Substitutions in a nanobody designed against an IclR family regulator

The target was an IclR family transcriptional regulator from Devosiaceae.

Target sequence: MATQLNNSVSKAFDILRLLGRGRQRVSAADVVRELGMNAITAHRFLKTLEAEGALVQVSKGSFRLGYMLVDLGDRALEQDRLGQLMQPLLEEITGDLKEASMATIYQIGMVVCVARAMPQRSLSVDIRVGDRLEAYCTAHGKMWLAHVSPREREKYLSSLKFEAFTNRTITARAELEEEIELSRQRGFSYNMGEREEGITAIAVPVLTSGGRMVAGLSMFGPTSRINRDTLDSAIDRLKSAACEASVLLYGKGLAE

Starting nanobody, numbered sequentially along the chain: QVQLQESGGGLVQAGGSLRLSCAASGNISIGDFMGWYRQAPGKEREFVASINGGGTALYADSVKGRFTISRDNAKNTVYLQMNSLKPEDTAVYYCAVKKVFLGSEFEPQTYWGQGTQVTVSS

Backbone model:
């Protein structure tokens, strides 16, 4: 029998999730429009989140994320073994492929970098631990969307406001769904200039024995350095690394 | 190496029905998507519907409930049943195949038919 969840806690986090996706501030009007709360309830949640330090009022009725969330985030990172366990593996991947590699998780409709390895070669893109990336236009995000529950995928897709970062960005829901399904079937995803022109990325899932995705692994670099042999080698190396990562995280046997 | 041949277009009165077919030659895998795009005069080409060999079907919002896509894997043929047609459905309909396998430049390979005209009169 599943434990009944507390709706008020869920709503408080729904408000916090409005921030950070092209929205630096939130008001009661935003909460009413985006989440369907009545205005009195929305105001009460905002004031409660302010009182707890999760929001800070920056002008009348307008709030940004508060420093308490930075503190909690820092504590979570200190206790998070995923990045620590993945770092040596990423160093091996980058050493073998000579391009950048990254490990990610999926949180609040965003892909979050938890570890990365940078090559000795030049790379115009710098992604850092803690960076958040849009799911619909990244290799990691397409792979995560292929593996999250149908309910989570629908929640993301139904609220998504497509923006074209480049002329290659997928901006139609049905086309994105097609690419998500193709990615699920082939066991890897790619991003050929969809977020940043001239950058190509390939991602694979780290799965439990039950098929649940628990981390993403990728290689990324300039499109000019990536050819078909590089692509095939990267896919093979990343899939091998994903198996190693699964063992590191869950051990042999009854991982789940 | 995929060639596509569309058929079934034509003129129909509003409220009527048409069935489009597209036969593919060459290698088509169960995972590949076969489907349809359309382009009205002066507008950009837009997605209509697609289906893979496993039966995963996707539809544009504007056609949901009116159009049904289906696929015969043995014949590598995709069908679009278009019911309750409206004048705004008037367009050239293009068959498309999107392969799971990446091309030689590792870009997705999408193969296009030459198109078939659908005209819905008021």
């Amino acid at each position: 029998m599943a434990t009944q969840l507390n709706n008020s806690v869920s709503k408080a986090f729904d408000i916090l999730r409005l921030l950070g996706r092209g929205r630096q501030r939130v008001s009661a009007a935003d909460v009413v429009r985006e989440l369907g709360m009545n205005a009195i309830t929305a105001h009460r949640f905002l004031k409660t989140l302010e009182a707890e330090g999760a929001l800070v009022q920056v002008s009348k009725g307008s709030f940004r994320l508060g420093y308490m969330l930075v503190d909690l985030g820092d504590r979570a990172l200190e206790q998070d073994r995923l990045g620590q366990l993945m770092q040596p593996l990423l160093e091996e991947i980058t050493g073998d492929l000579k391009e950048a590699s990254m490990a990610t998780i999926y949180q609040i409709g965003m892909v979050v970098c938890v570890a990365r390895a940078m090559p000795q070669r030049s790379l115009s893109v710098d992604i850092r631990v803690g960076d958040r990336l849009e799911a619909y236009c990244t290799a990691h995000g397409k792979m995560w969307l292929a593996h999250v529950s149908p309910r989570e995928r629908e929640k993301y897709l139904s609220s998504l406001k497509f923006e074209a970062f480049t002329n290659r960005t997928i901006t139609a829901r049905a086309e994105l769904e097609e690419e998500i399904e193709l990615s699920r079937q082939r066991g890897f995803s790619y991003n050929m200039g969809e977020r940043e022109e001239g950058i190509t990325a390939i991602a694979v899932p780290v799965l439990t024995s039950g098929g649940r995705m628990v981390a993403g692994l990728s290689m990324f670099g300039p499109t000019s350095r990536i050819n078909r042999d590089t692509l095939d080698s990267a896919i093979d190396r990343l899939k091998s690394a994903a198996c190693e990562a699964s063992v590191l995280l869950y051990g042999k046997g009854l991982a789940e | 190496q995929v060639q596509l041949q569309e058929s079934g277009g034509g003129l129909v009165q509003a409220g009527g029905s048409l069935r489009l077919s597209c036969a593919a030659s060459g290698n088509i895998s169960i995972g590949d998507f076969m489907g349809w795009y359309r382009q009205a005069p002066g507008k950009e080409r837009e997605f209509v519907a697609s289906i893979n060999g496993g039966g995963t079907a996707l539809y544009a919002d504007s056609v949901k409930g009116r159009f049904t896509i289906s696929r015969d894997n043995a014949k590598n043929t995709v069908y679009l049943q278009m019911n309750s047609l409206k004048p705004e459905d008037t367009a050239v309909y293009y068959c498309a195949v999107k392969k799971v396998f990446l091309g030689s430049e590792f870009e997705p390979q999408t193969y296009w038919g030459q198109g078939t005209q659908v005209t819905v009169s008021s």

All structures and binding outcomes described here were predicted by computation, and none was measured experimentally.

The first mutant, G31S+F106Y, was expected to be a far weaker binder than the starting design, which served as the initial baseline. Binder G31, in CDR1, had hydrogen-bonded through its backbone to target Q185, while F106, in CDR3, had rested against target M192 and L231. The mutant could not be placed reliably on the target. A side chain at 31 or a hydroxyl near those hydrophobic residues could have been responsible, but the two effects could not be separated.

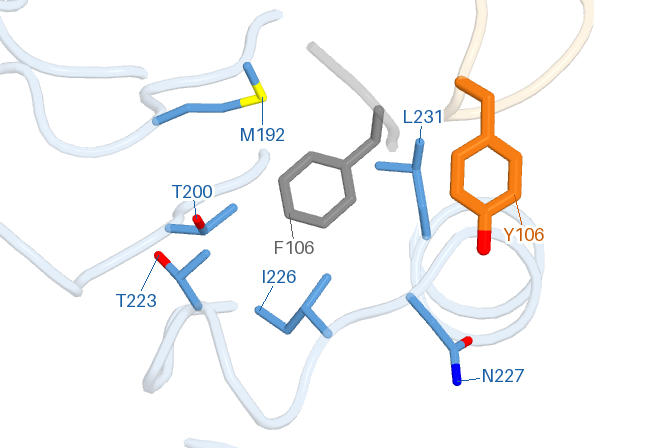
F106Y on the baseline's pose near target M192 and L231, with the old side chain in gray, the new one in orange and target residues in blue. Only one of the repeated predictions is pictured each time, with dashes for its possible hydrogen bonds; the text follows the consensus of the predictions, so the two can differ.

S50A performed about the same as the baseline in silico and was not kept. The serine, in CDR2, had formed a hydrogen bond with target E178, which the alanine only grazed, and binder framework residue Y37 gained packing against target E175. The serine's hydrogen bond therefore appeared dispensable, perhaps because other binder residues also engaged E178.

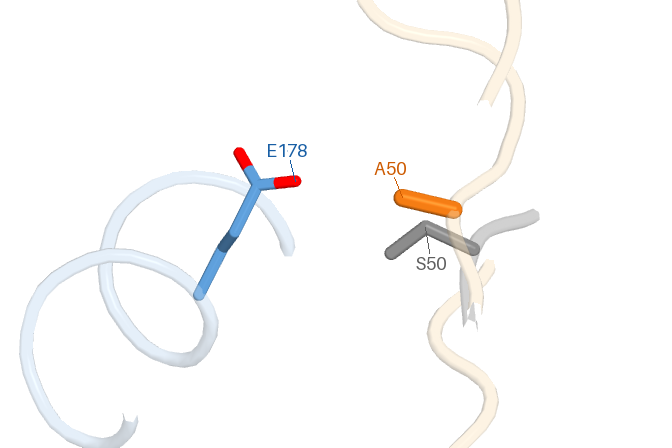
S50A beside target E178.

I30S+E105S outperformed the baseline in silico and replaced it. Position 30, in CDR1, made no lasting contact with the target as either residue. In CDR3, E105 had also lacked a steady partner, but S105 hydrogen-bonded to target D229, and binder K98 gained a salt bridge to target E179. Exchanging a negative charge for a hydroxyl near an aspartate was a plausible source of the gain, although neither substitution was tested alone.

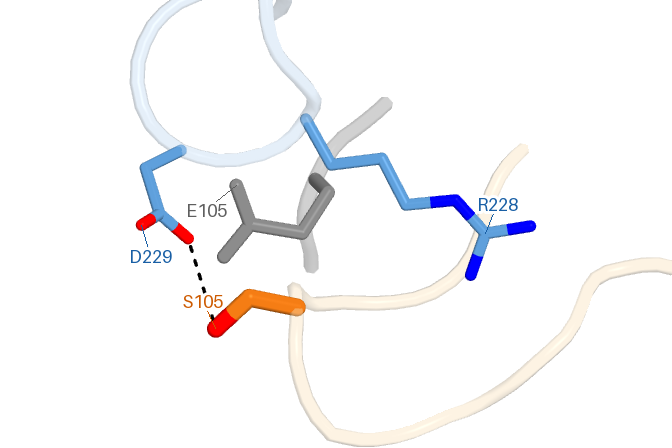
E105S near target R228 and D229, with the old binder laid onto the new pose.

With G31Y, the nanobody was expected to be a much weaker binder. The glycine's backbone had bonded to target Q185, whereas the tyrosine mutant had no dependable binding arrangement. This single substitution suggested that the loop needed either the close approach or the unusual backbone angles that glycine allows.

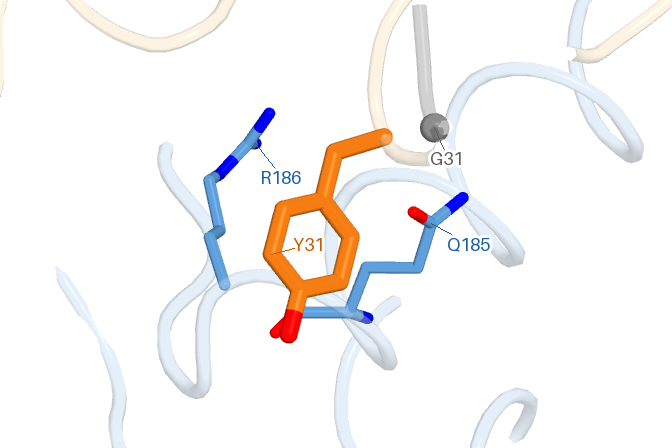
G31Y on the baseline's pose, near target Q185 and R186.

G31D+L102P underperformed by a wide margin in silico, and the nanobody shifted on the target. D31 formed a salt bridge with target R228 in place of the backbone bond to Q185. In CDR3, L102 had packed against target F188 and Y190, but P102 lay against R168 and M192. Binder F47, L58 and V100 also lost their packing on target E175, E177 and L182, respectively. The new salt bridge evidently did not make up for the disturbed interface, and either substitution could have caused the shift.

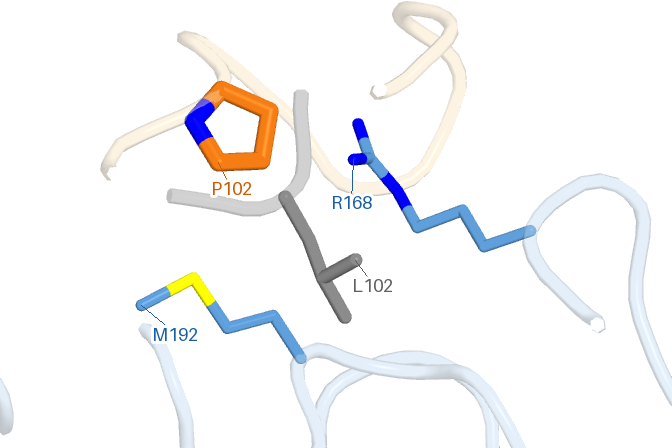
L102P near target R168 and M192, with the old binder laid onto the new pose.

The mutant G31V+F33K was also expected to be a far weaker binder. In the baseline, G31 bonded to target Q185, and its CDR1 neighbor F33 covered E178, E181 and L182 on the same target helix. No credible complex emerged for the mutant. It had both gained a branched side chain at 31 and lost an aromatic ring at 33, so the blame could not be assigned.

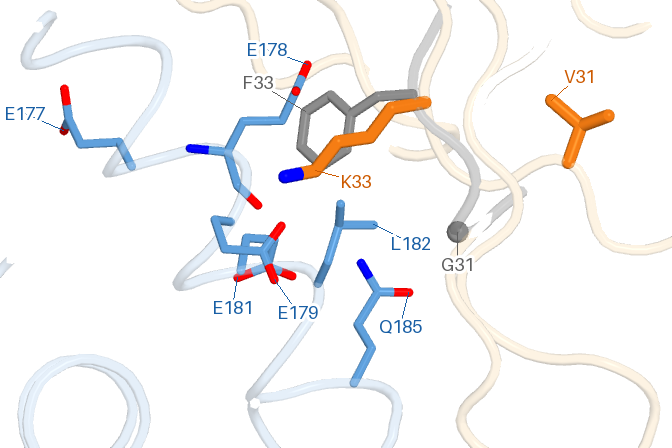
G31V+F33K on the baseline's pose, near target E178, E181, L182 and Q185.

F33Y+L58F underperformed the baseline in silico. Y33 retained the packing on target E178 and L182 but lost E181. In CDR2, F58 kept the leucine's contacts with target E177 and E178 and reached E181 as well. Binder Y37 gained packing on target E175, while binder G31 lost its hydrogen bond to target Q185 and V100 lost its packing on that residue. The pair seemed to loosen the hold on this end of the helix, though this mutant alone did not show which substitution did so.

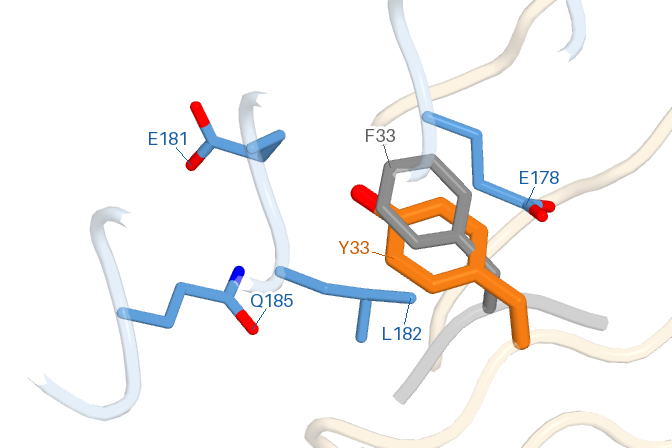
F33Y beside target E178, E181, L182 and Q185.

L58T was expected to be a much weaker binder. The leucine had packed against target E177 and E178, and with threonine the model found no convincing placement for the nanobody. Glutamates offer nonpolar carbon surface below their charged tips, and a short, polar side chain probably covered too little of it.

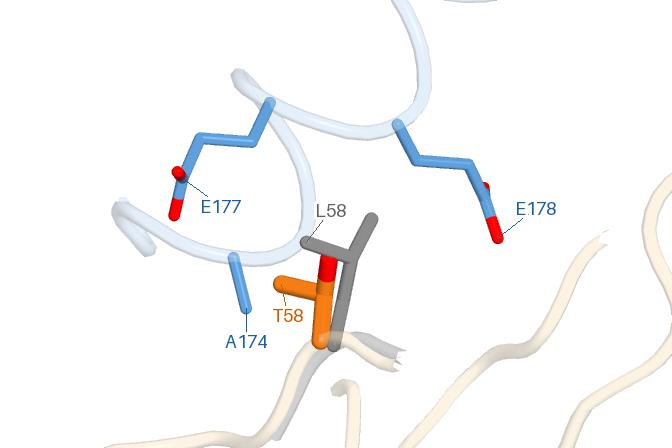
L58T on the baseline's pose, near target A174, E177 and E178.

On its own, L58F outperformed the baseline in silico and was carried forward. The ring preserved the contacts with target E177 and E178 and extended to E181, consistent with a preference for a broad hydrophobic side chain on this helix face. The result also pointed to F33Y as the liability in the earlier pair, whether by itself or through crowding with F58.

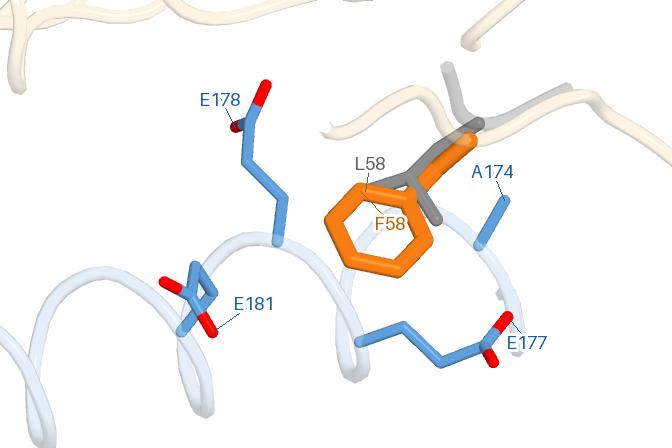
L58F beside target A174, E177, E178 and E181.

Q109L, in CDR3, was expected to be a stronger binder and became the new baseline. The glutamine had hydrogen-bonded to target Y190, whereas the leucine packed against target M192 and R228. The backbones of binder K99 and L102 gained hydrogen bonds to target R186 and R228, respectively, and binder Y37 gained packing on target E175. In exchange, binder V100 lost contact with target L182, and binder F101 with target R186. The hydrophobic contact may have seated the loop so that its backbone could meet the arginines.

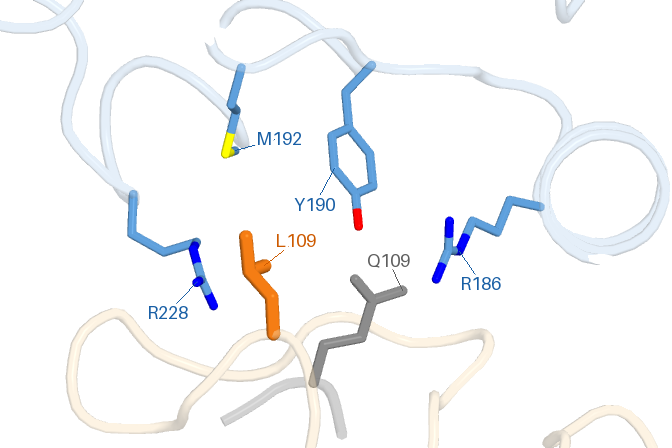
Q109L among target R186, Y190, M192 and R228.

Changing that leucine to its isomer, L109I, gave a mutant that underperformed in silico. The isoleucine lost the packing on target M192 and R228 and found no stable alternative. Binder K99 lost its backbone bond to target R186, and binder Y37 and F58 lost packing on target E175 and A174. New contacts from binder V100 to target L182, and from binder F106 to target F188 and R228, did not compensate. Shape seemed to matter as well as hydrophobicity, since isoleucine branches closer to the backbone.

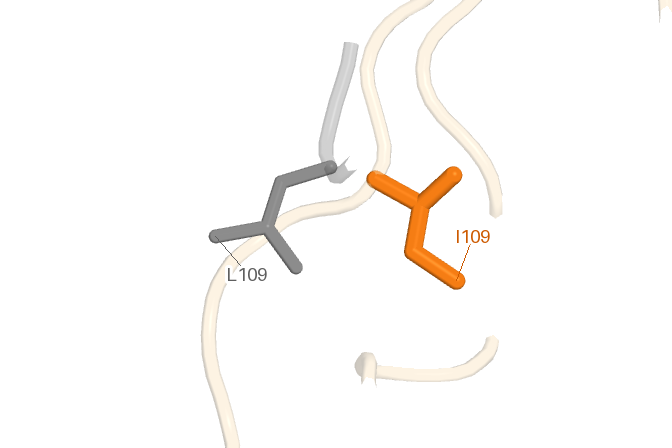
L109I, with the old binder laid onto the new pose and no target residue close enough to be drawn.

F33L+F58A was expected to be a far weaker binder. Binder F33 had covered target E178, E181 and L182, and binder F58 had covered A174, E177, E178 and E181. Without the two rings, the mutant's position on the target was uncertain. The loss of so much packing surface was a likely cause, although the share of each substitution remained unknown.

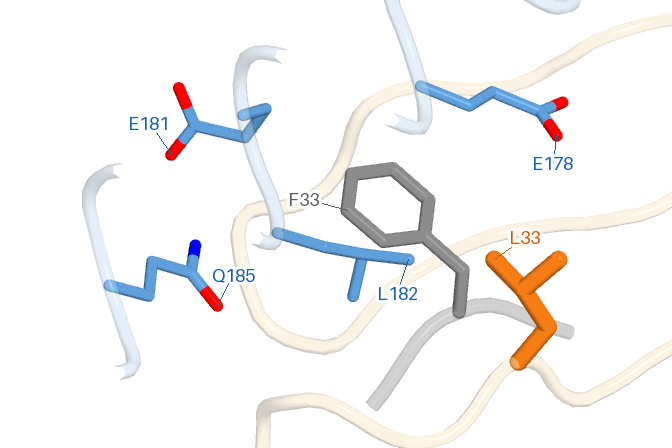
F33L beside target E178, E181, L182 and Q185.

In silico, the CDR3 substitution V100R underperformed the baseline. The valine had packed on target Q185 and R186. The arginine kept the packing on Q185 and the backbone bond to R186, and added a hydrogen bond to the backbone of Q185, but it no longer packed on R186. Binder K98 gained a salt bridge to target E179, while binder G31 and L102 lost their backbone bonds to target Q185 and R228. A long, positive side chain may have fitted poorly beside R186 and displaced its neighbors.

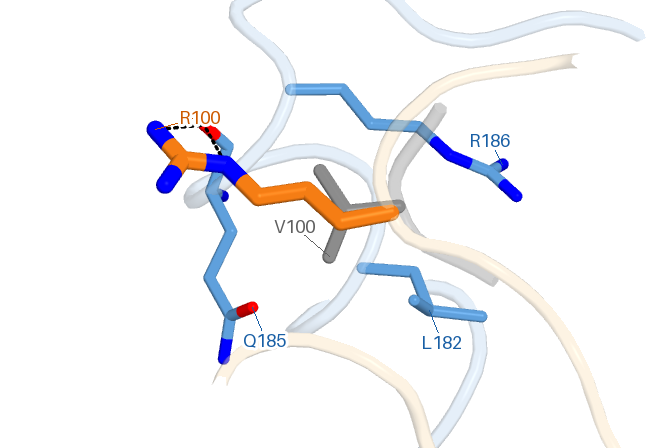
V100R near target L182, Q185 and R186.

L102Y was expected to be a weaker binder. The leucine had packed against target F188 and Y190, with its backbone bonded to target R228. The tyrosine kept F188 and reached target L231 but gave up both Y190 and the backbone bond, while binder K98 gained packing on target E178. The larger ring apparently could not sit where the leucine had.

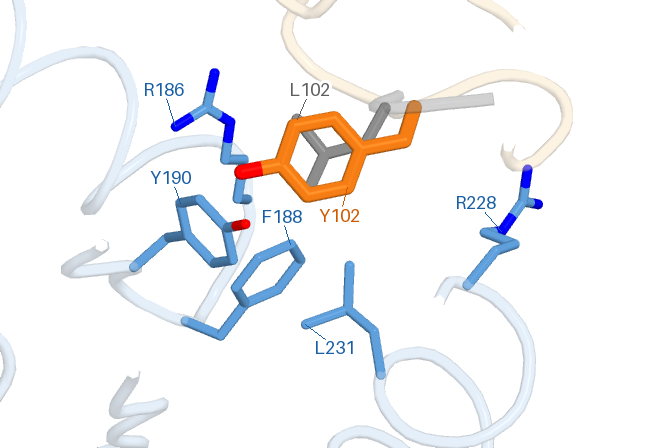
L102Y among target R186, F188, Y190, R228 and L231.

S104N, also in CDR3, left the in silico performance essentially unchanged, and the baseline kept its serine. Both residues hydrogen-bonded to target R228 through the backbone, which probably explained why exchanging one small polar side chain for another mattered little.

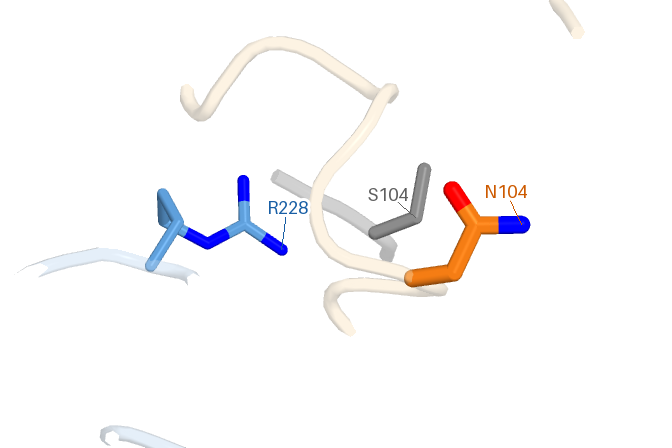
S104N beside target R228.

F33K alone underperformed heavily in silico. The phenylalanine had lain across target E178, E181 and L182, and the lysine mutant yielded no trustworthy complex. A positive charge might have seemed suited to the nearby glutamates, but the result suggested that this position needed the flat, nonpolar surface of the ring more than a complementary charge.

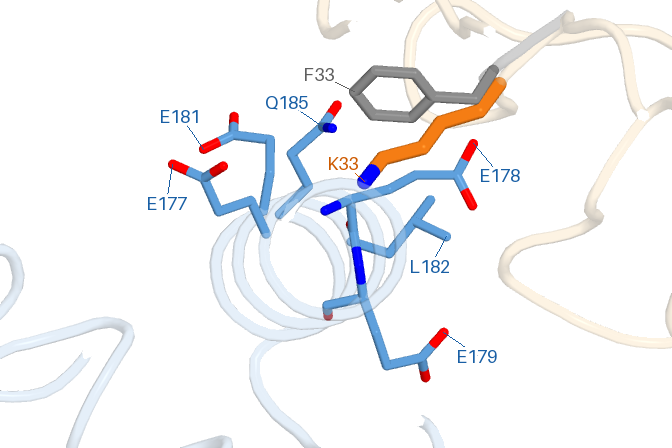
F33K on the baseline's pose, near target E177, E178, E179, E181, L182 and Q185.

K99N, in CDR3, was expected to be a much weaker binder. The lysine's backbone had bonded to target R186, whereas the asparagine only brushed target L182. Binder G31 lost its bond to target Q185, and binder L102 lost its packing on target F188 and Y190. Since K99 had engaged the target through its backbone, the contacts did not directly explain the need for its side chain, which may have supported the loop's shape.

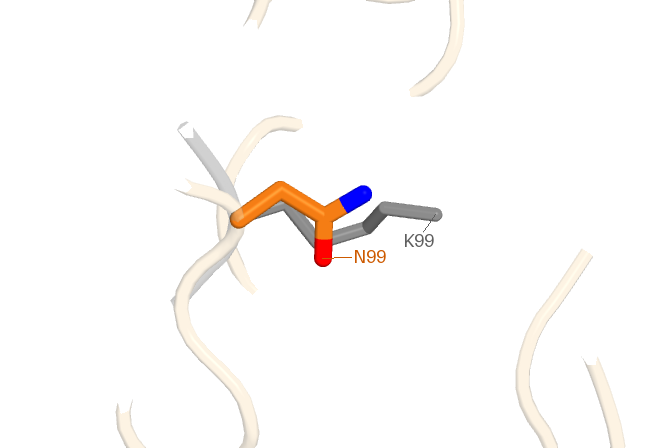
K99N, with no target residue close enough to be drawn.

The best design overall carried I30S+L58F+E105S+Q109L. It was expected to be a far stronger binder than the starting nanobody, and its interface was predicted with confidence.

Final sequence: QVQLQESGGGLVQAGGSLRLSCAASGNISSGDFMGWYRQAPGKEREFVASINGGGTAFYADSVKGRFTISRDNAKNTVYLQMNSLKPEDTAVYYCAVKKVFLGSSFEPLTYWGQGTQVTVSS

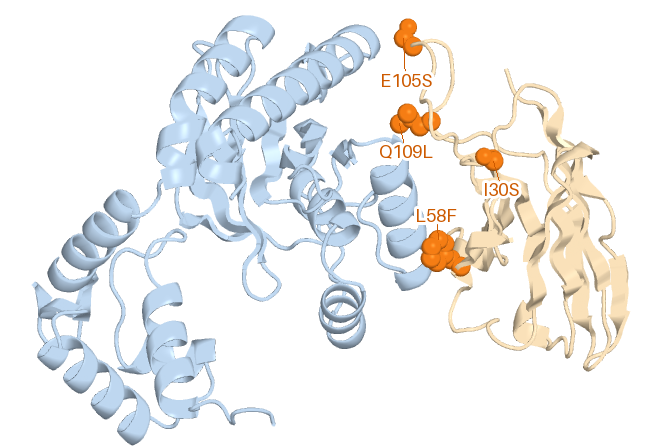
The whole final complex, with the target in pale blue, the binder in pale orange and the side chains that differ from the start as orange spheres.

Taken together, the predictions favored hydrophobic cover over the target's glutamate-rich helix from A174 to R186. Phenylalanines at binder 33 and 58 served best, while lysine at 33, threonine at 58 and, by inference, tyrosine at 33 were disfavored. Binder Y37 and F47 met the start of that helix, and binder K98 paired with target E178, though none of these was varied. The hydrogen bond from binder S50 appeared optional. Glycine was preferred at binder 31, beside target Q185: every mutant that replaced it fared much worse, although only tyrosine was tested alone.

In CDR3, the predictions favored a loop whose backbone could bond to target R186 and R228, with lysine at binder 99, a compact valine at 100, leucine at 102 against target F188 and Y190, and leucine at 109 against target M192 and R228. Serine or asparagine served at binder 104. Serine at 105, which ended up against target R228, was favored over glutamate, with the caveat that it arrived together with I30S. The changes to avoid were asparagine at 99, arginine at 100, tyrosine at 102 and isoleucine at 109, each of which cost backbone hydrogen bonds to the target as well as packing.